# Fitting a nanobody to a PepSY domain

How does a binder cover a patch of hydrophobic side chains while accommodating the charges and backbone polar groups around it? That was the problem posed by this site on a PepSY domain-containing protein from Nonomuraea.

The target: MDAVKGSKVLSVQSNNGGRLWEVQLAGPDGTERLLEVDDLGRVSGVRVKDTGQGEKARVLGISKDARLSFDDAAAKVSSVVPEGRITHMSLDRYGDDALVWDADVLTSEGVWRGVKVDARSGAVTKNG

The starting nanobody: QLQLVESGGGLVQPGGSLRLSCEASGFTLRGSISYWYRQAPGKQRELVAFIIGGRVTTYADSVKGRFTISRDNAKNTVYLQMNSLRPEDTAIYYCVTLLLDGDEATTYWGKGTPVTVSS

Predicted starting complex, target first:
């Protein structure tokens, strides 16, 4: 399969002053994995999140319902904050029907911006 | 069956450019973590670049500003655009993808594509 066996990126988080990335993946059965990637490409801290069948079903539902992948959403974020660096982005459900890629972006001036991308329509909302 | 196939290597003069491709089959690259590594004769392999989710990229200091990693999800292919090539970029370039099997990360490597930068 792929390197993570049909897994999809659910979130990324920049840590340690930008020298470490925490990556959350959803597997094809809804199992979530967390891993860390350092600035030399080394992977450490890999662990499976111990969740129940309800959470696995929820994660599968989110993954199935999203029309825009992480890649698609990240491109949208970059288009509205072109010199910004994504420091966090995650797929999350807001209310009953909203499914959103929620991003934190650090601008070249050091200002944080929030960007939300609807995971189905691709509509973009900025906070600030 | 998982397969990574690199292409685009060759002989190029200093200052030239090459674009390496890595086509994946048996799995999708979308949303995954992909790497380019290289190994020069007599040296340890070293990271060149990696990409998470098509937009989160990291580069080795020696290639920053000259190399660009990118991904085309429709073609299930990762690229390395190499500009302003120098003799010290001479190496075998490997496409690498991270595989998780529940408890440990395992990297899958392509066979490599050789790049020679020489007059």
């Amino acid at each position: 399969m792929d390197a993570v066996k049909g897994s999809k990126v659910l979130s990324v988080q920049s840590n340690n002053g930008g020298r470490l990335w925490e990556v959350q993946l959803a597997g094809p059965d809804g199992t979530e994995r967390l891993l860390e990637v350092d600035d030399l490409g080394r992977v450490s801290g890999v662990r499976v999140k111990d969740t129940g069948q309800g959470e696995k079903a929820r994660v599968l539902g989110i993954s199935k319902d999203a029309r825009l992948s992480f890649d698609d959403a990240a491109a949208k974020v970059s288009s509205v904050v072109p010199e910004g660096r994504i420091t966090h982005m995650s797929l999350d459900r807001y209310g009953d029907d909203a499914l959103v890629w929620d991003a934190d972006v650090l601008t070249s001036e050091g200002v944080w911006r929030g960007v939300k991308v609807d995971a189905r329509s691709g509509a973009v909302t900025k906070n600030g | 069956q998982l397969q990574l196939v690199e292409s685009g290597g060759g002989l190029v003069q200093p200052g030239g450019s090459l674009r390496l491709s890595c086509e994946a089959s048996g799995f999708t690259l979308r949303g995954s973590i992909s790497y380019w590594y290289r190994q020069a004769p007599g040296k340890q392999r070293e990271l060149v670049a990696f990409i998470i989710g098509g937009r989160v990229t990291t580069y080795a200091d020696s290639v920053k500003g000259r190399f660009t990693i990118s991904r085309d999800n429709a073609k299930n292919t990762v690229y390395l655009q190499m500009n302003s090539l120098r003799p010290e970029d001479t190496a075998i370039y490997y496409c690498v993808t991270l595989l998780l099997d529940g408890d440990e990360a395992t990297t899958y490597w392509g066979k490599g594509t050789p790049v020679t930068v020489s007059s």

All structures, and all verdicts on stronger, weaker or unchanged binding, were computed rather than measured. Each candidate was compared with its parent, the best design up to that point.

## 1. R30E

We begin in the binder's CDR1, where R30E was predicted to stabilize the complex greatly. Arginine had rested against target S69. Glutamate kept that contact, added a hydrogen bond to the serine and packed against target D71. These gains may have outweighed the cost of sitting near another negative charge, target D72. This candidate became the parent.

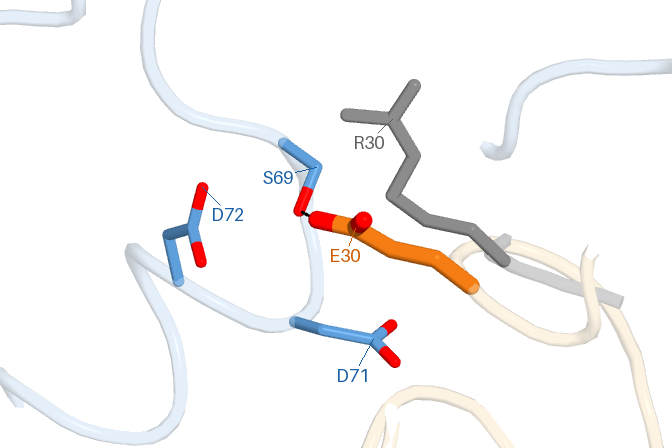
R30E beside target S69, D71 and D72, with the old side chain gray, the new one orange and target residues blue. In every panel, a dashed line is a polar contact in that particular model; the text goes by what most predictions agree on, which may be fewer bonds.

## 2. I52F

In CDR2, I52F was predicted to destabilize the complex. Isoleucine had lain against target W21, whereas phenylalanine met target V12 and V23, and the nanobody shifted on the surface. Both side chains are hydrophobic, so the difficulty was probably the size and shape of the ring.

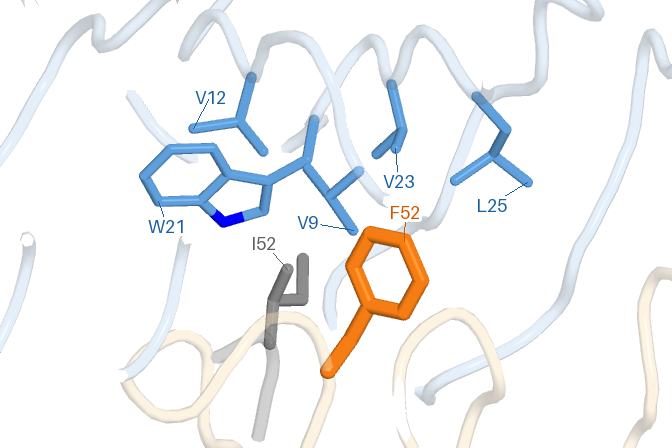
I52F among target V12, W21 and V23.

## 3. F50L

The nearby substitution F50L also destabilized the modelled complex. Phenylalanine had covered target W21, V37 and G41. Leucine lost the tryptophan and only grazed target V37, D38 and G41, suggesting that it was too small to span this patch.

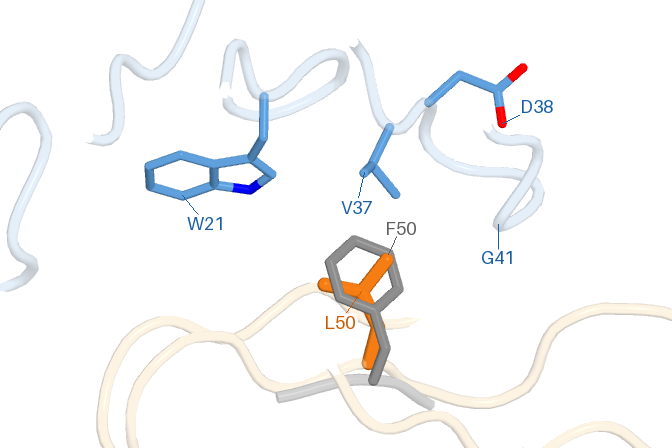
F50L with target W21, V37, D38 and G41.

## 4. V56Y

For V56Y, still in CDR2, the prediction was a less stable complex. Tyrosine retained valine's contacts with target W21, F70 and I86, added target V12, and hydrogen-bonded to the backbone of target I86. The contacts looked richer and did not explain the loss.

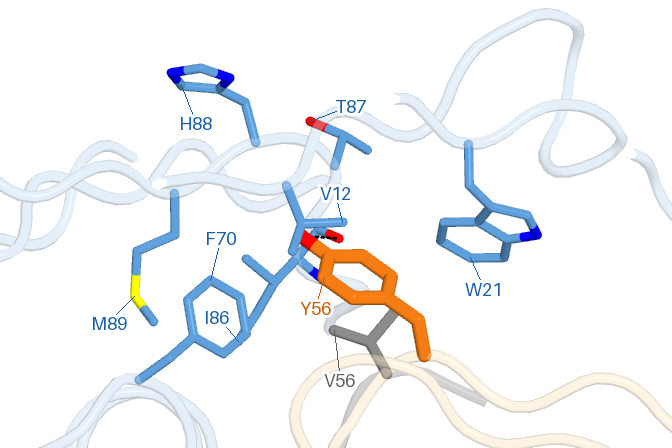
V56Y near target V12, W21, F70 and I86.

## 5. T107K

Over in CDR3, T107K was predicted to stabilize the complex. Threonine had made no lasting contact, but lysine hydrogen-bonded to the backbone of target G41. Its long, flexible chain presumably carried a donor to a carbonyl that threonine could not reach. The backbone of binder E30 also gained a bond to target K8. The new parent carried R30E and T107K.

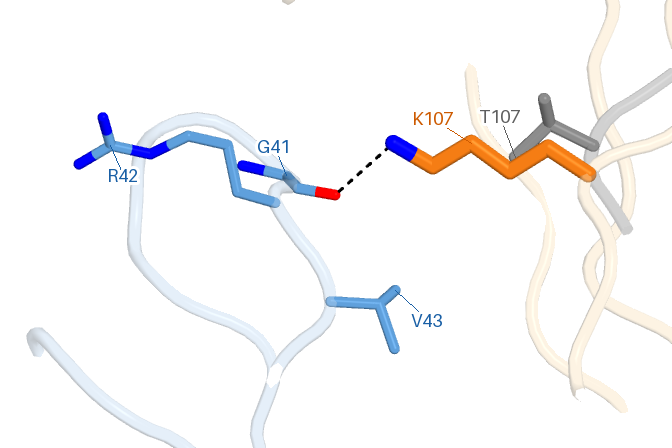
T107K beside target G41, R42 and V43.

## 6. S32T

S32T, in CDR1, left predicted stability about the same. Serine had brushed target S7, and threonine brushed both S7 and V9. The extra methyl group apparently buried too little surface to matter, and the parent was retained.

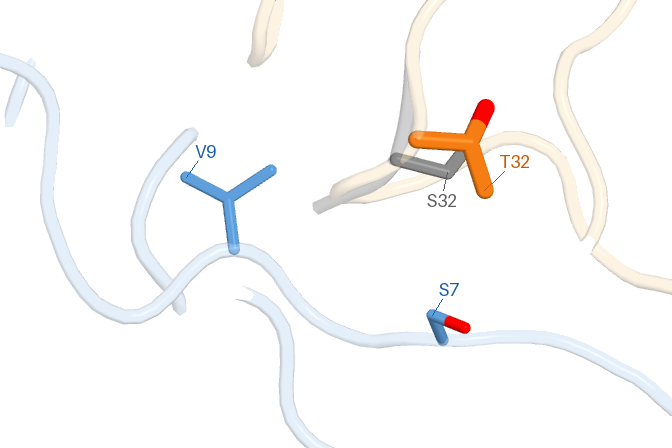
S32T near target S7 and V9.

## 7. E30R

Restoring arginine in CDR1 with E30R was predicted to be roughly neutral. Arginine kept the hydrogen bond to target S69 and formed a salt bridge with target D72, while binder G31 lost its backbone bonds to target V9 and D71. Those effects may have cancelled. Glutamate stayed, but its earlier advantage seemed to depend on context, since the binder now had K107.

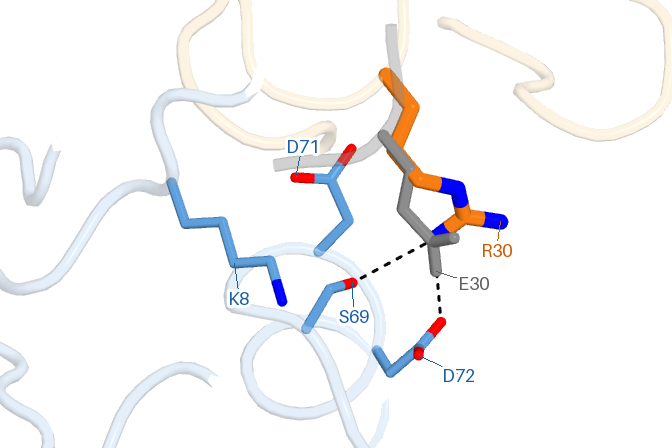
E30R with target K8, S69, D71 and D72.

## 8. L99Y

The CDR3 substitution L99Y neither stabilized nor destabilized the computed complex appreciably. Leucine had only skimmed target G6 and S7, and tyrosine found no consistent partner. There was probably little here to lose, and the parent stood.

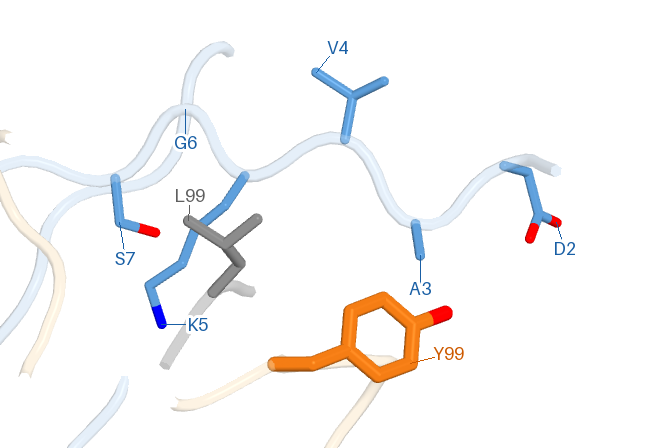
L99Y beside the target stretch from D2 to S7.

## 9. L99I

At the same position, L99I also left predicted stability essentially unchanged. Isoleucine gave up the faint contacts with target G6 and S7 and was not kept. With three side chains faring alike, this position appeared peripheral to the interface.

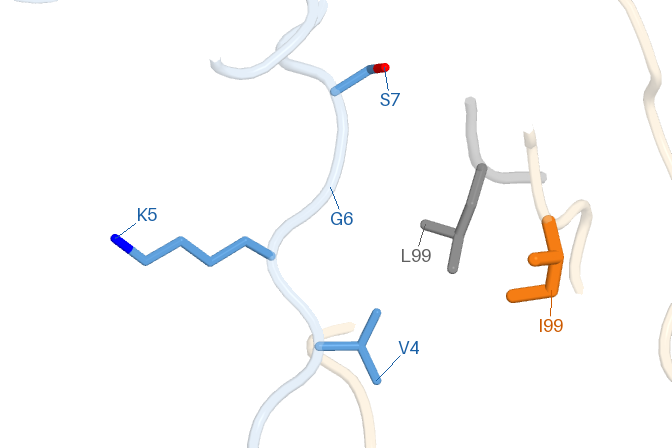
L99I near target V4, K5, G6 and S7.

## 10. K107E

Reversing a CDR3 charge with K107E was predicted to destabilize the complex severely. Glutamate's carboxylate cannot donate a hydrogen bond to a carbonyl, and the link to target G41 vanished. Binder E30 and G31 also lost backbone bonds to target K8 and V9, so the damage may have spread to CDR1.

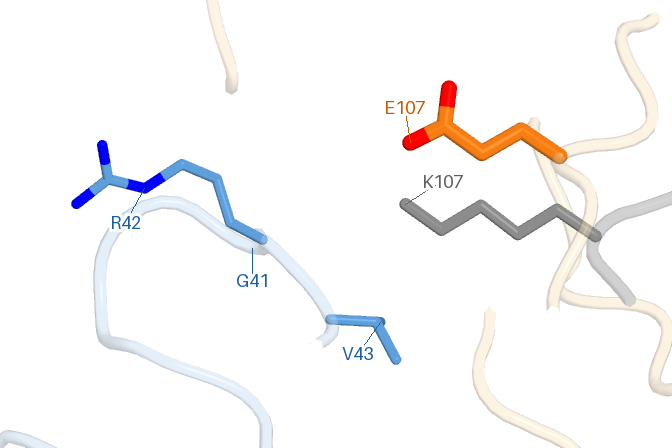
K107E with target G41, R42 and V43.

## 11. G53I

G53I, in CDR2, brought a large predicted destabilization. Glycine had sat lightly against target F70, D71 and A74. Isoleucine packed against target V9, V12 and F70, but the nanobody moved, and binder E30 lost its hold on target K8 and S69. The original arrangement probably had no room for a branched side chain.

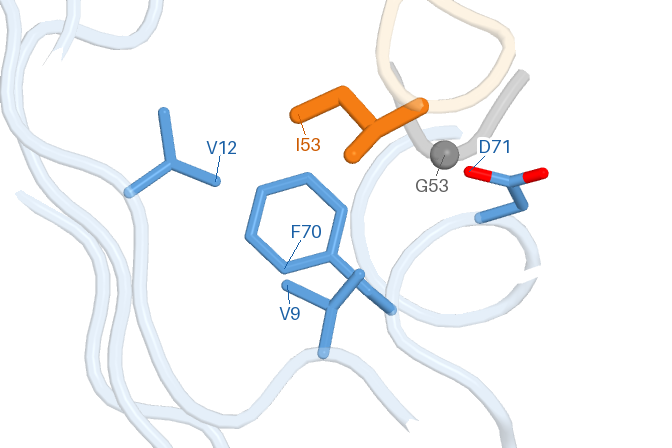
G53I among target V9, V12, F70 and D71.

## 12. G102D

With G102D in CDR3, computed stability held about level. Both residues hydrogen-bonded to target R33 through their backbone, which may explain why the side chain mattered little. Aspartate formed no salt bridge with that arginine, and glycine stayed.

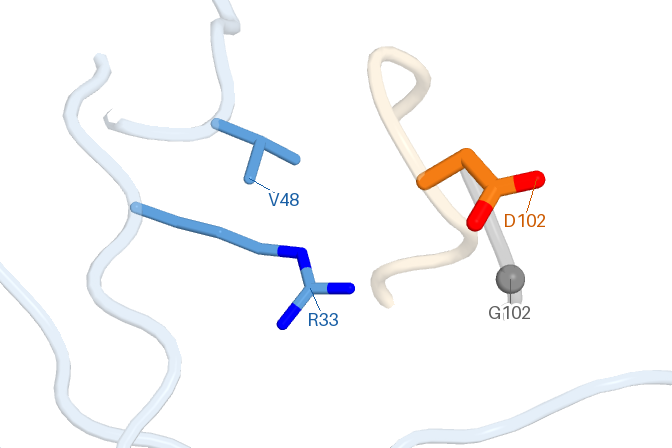
G102D near target R33 and V48, with the old binder laid onto the new pose.

## 13. G31F and L99Y

Together, G31F in CDR1 and L99Y in CDR3 were predicted to destabilize the complex. Glycine's backbone had bonded to target D71 and to the backbone of target V9. Phenylalanine traded those bonds for packing against target S7 and K8, while tyrosine reached target M1 and A3. Because L99Y alone had been neutral, G31F was the likelier cause, perhaps because its bulk kept the loop from lying close.

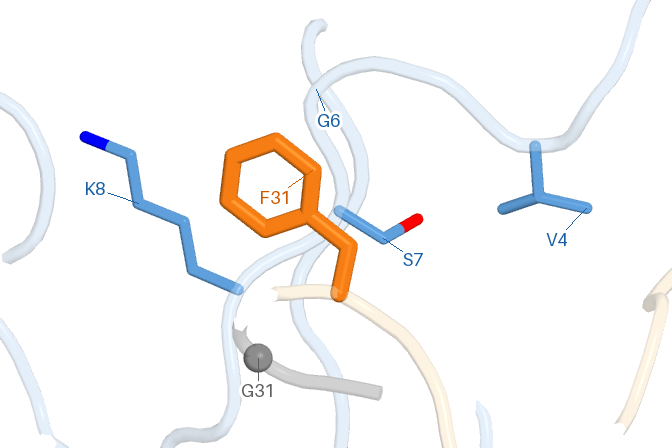
G31F near target S7 and K8, with the old binder superposed on the new pose.

## 14. S32T and L100M

Pairing S32T in CDR1 with L100M in CDR3 was predicted to stabilize the complex. Threonine made only glancing contact with target S7 and K8. Methionine kept leucine's contacts with target S7 and R33 but exchanged target L25 and A26 for L35. Elsewhere, binder T58 gained a hydrogen bond to target W21.

Since S32T alone had been neutral, the gain probably came from methionine, whose unbranched chain can adapt to an uneven surface, although the two may have cooperated. Both substitutions entered the parent.

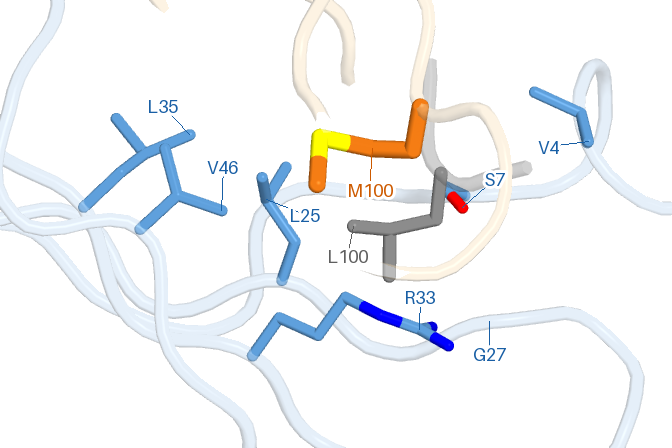
L100M among target S7, L25, R33 and L35.

## 15. F50R and V56I

Two CDR2 substitutions, F50R and V56I, made little net difference to predicted stability. Arginine lost the ring's contacts with target W21 and G41, kept target V37 and bonded to the backbone of target D38. Isoleucine held target W21 and I86, as valine had, and added V12 and F70. Gains may have offset losses, but neither substitution was tested alone, and neither was kept.

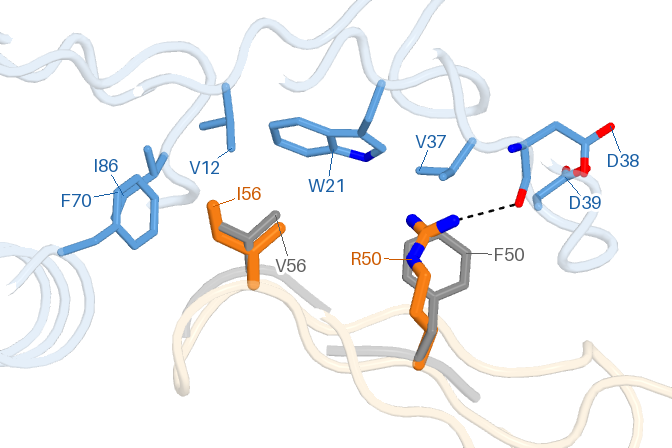
F50R and V56I with target V12, W21, V37, D38, F70 and I86.

## 16. I33T

Back in CDR1, I33T sharply destabilized the predicted complex. Isoleucine had packed against V23 on a target strand, and the shorter, more polar threonine made no steady contact. Backbone bonds from binder T28, E30 and G31 to target K8 and V9 disappeared too, suggesting that isoleucine had anchored the loop.

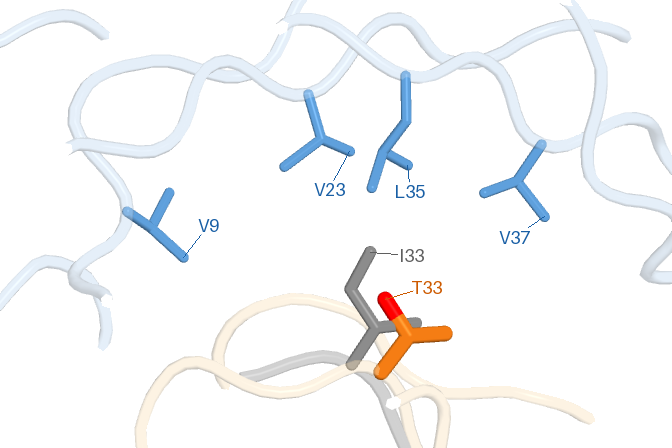
I33T with target V9, V23, L35 and V37.

## 17. K107Y

K107Y, in CDR3, was predicted to destabilize the complex strongly. Tyrosine bonded to the backbone of target V43 instead of G41, and CDR1 again lost bonds to target K8 and V9. Simply offering a donor seemed insufficient: of the four residues tried here, only lysine engaged target G41.

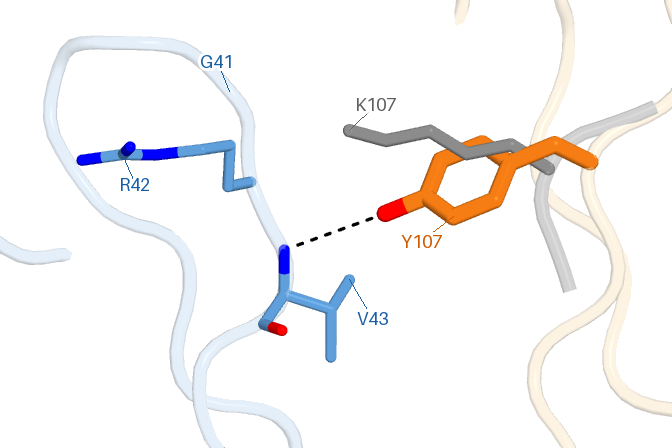
K107Y beside target G41, R42 and V43.

## 18. F50Y

Adding a hydroxyl in CDR2 with F50Y roughly preserved predicted stability. The ring still covered target W21, V37 and G41, and it gained hydrogen bonds to the backbone of target V37 and D38. Those bonds may only have repaid the cost of removing water from the hydroxyl. Phenylalanine stayed.

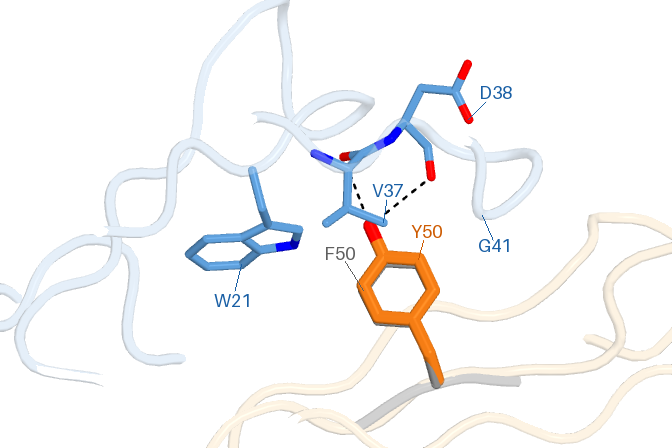
F50Y with target W21, V37, D38 and G41.

## What this target asked of a binder

The best design was candidate 14, carrying R30E, S32T, L100M and T107K. Its complex was predicted to be far more stable than the starting one, and its interface was modelled with confidence.

Its sequence: QLQLVESGGGLVQPGGSLRLSCEASGFTLEGTISYWYRQAPGKQRELVAFIIGGRVTTYADSVKGRFTISRDNAKNTVYLQMNSLRPEDTAIYYCVTLLMDGDEATKYWGKGTPVTVSS

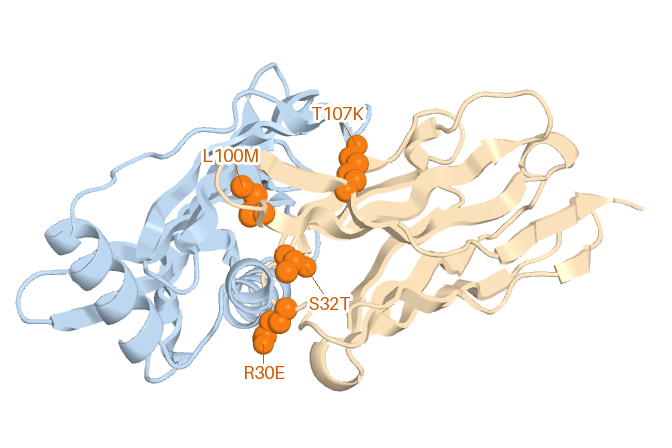
The whole final complex, with the target pale blue, the binder pale orange and side chains that differ from the start as orange spheres.

The predictions favored a closely fitted hydrophobic centre. Binder I33 lay on target V23, binder F50, I52 and V56 gathered around target W21, and binder L98 and M100 met target L35. Binder position 50 accepted phenylalanine or tyrosine, and position 100 seemed to prefer flexible methionine.

Around that centre, they favored hydrogen bonds involving backbone: lysine at binder position 107 to reach target G41, and glycine at 31 to lie against target V9. Binder R71 and D103, never varied, formed salt bridges with target D71 and R33, respectively. Glutamate suited binder position 30, though arginine did about as well once K107 was present. Binder positions 32, 99 and 102 tolerated the single substitutions tried.

What the predictions disfavored in the binder was large added bulk at 31, 52, 53 or 56, leucine at 50, a small polar residue at 33, and replacement of lysine at 107. Above all, they favored side chains that fitted without disturbing the rest of the interface.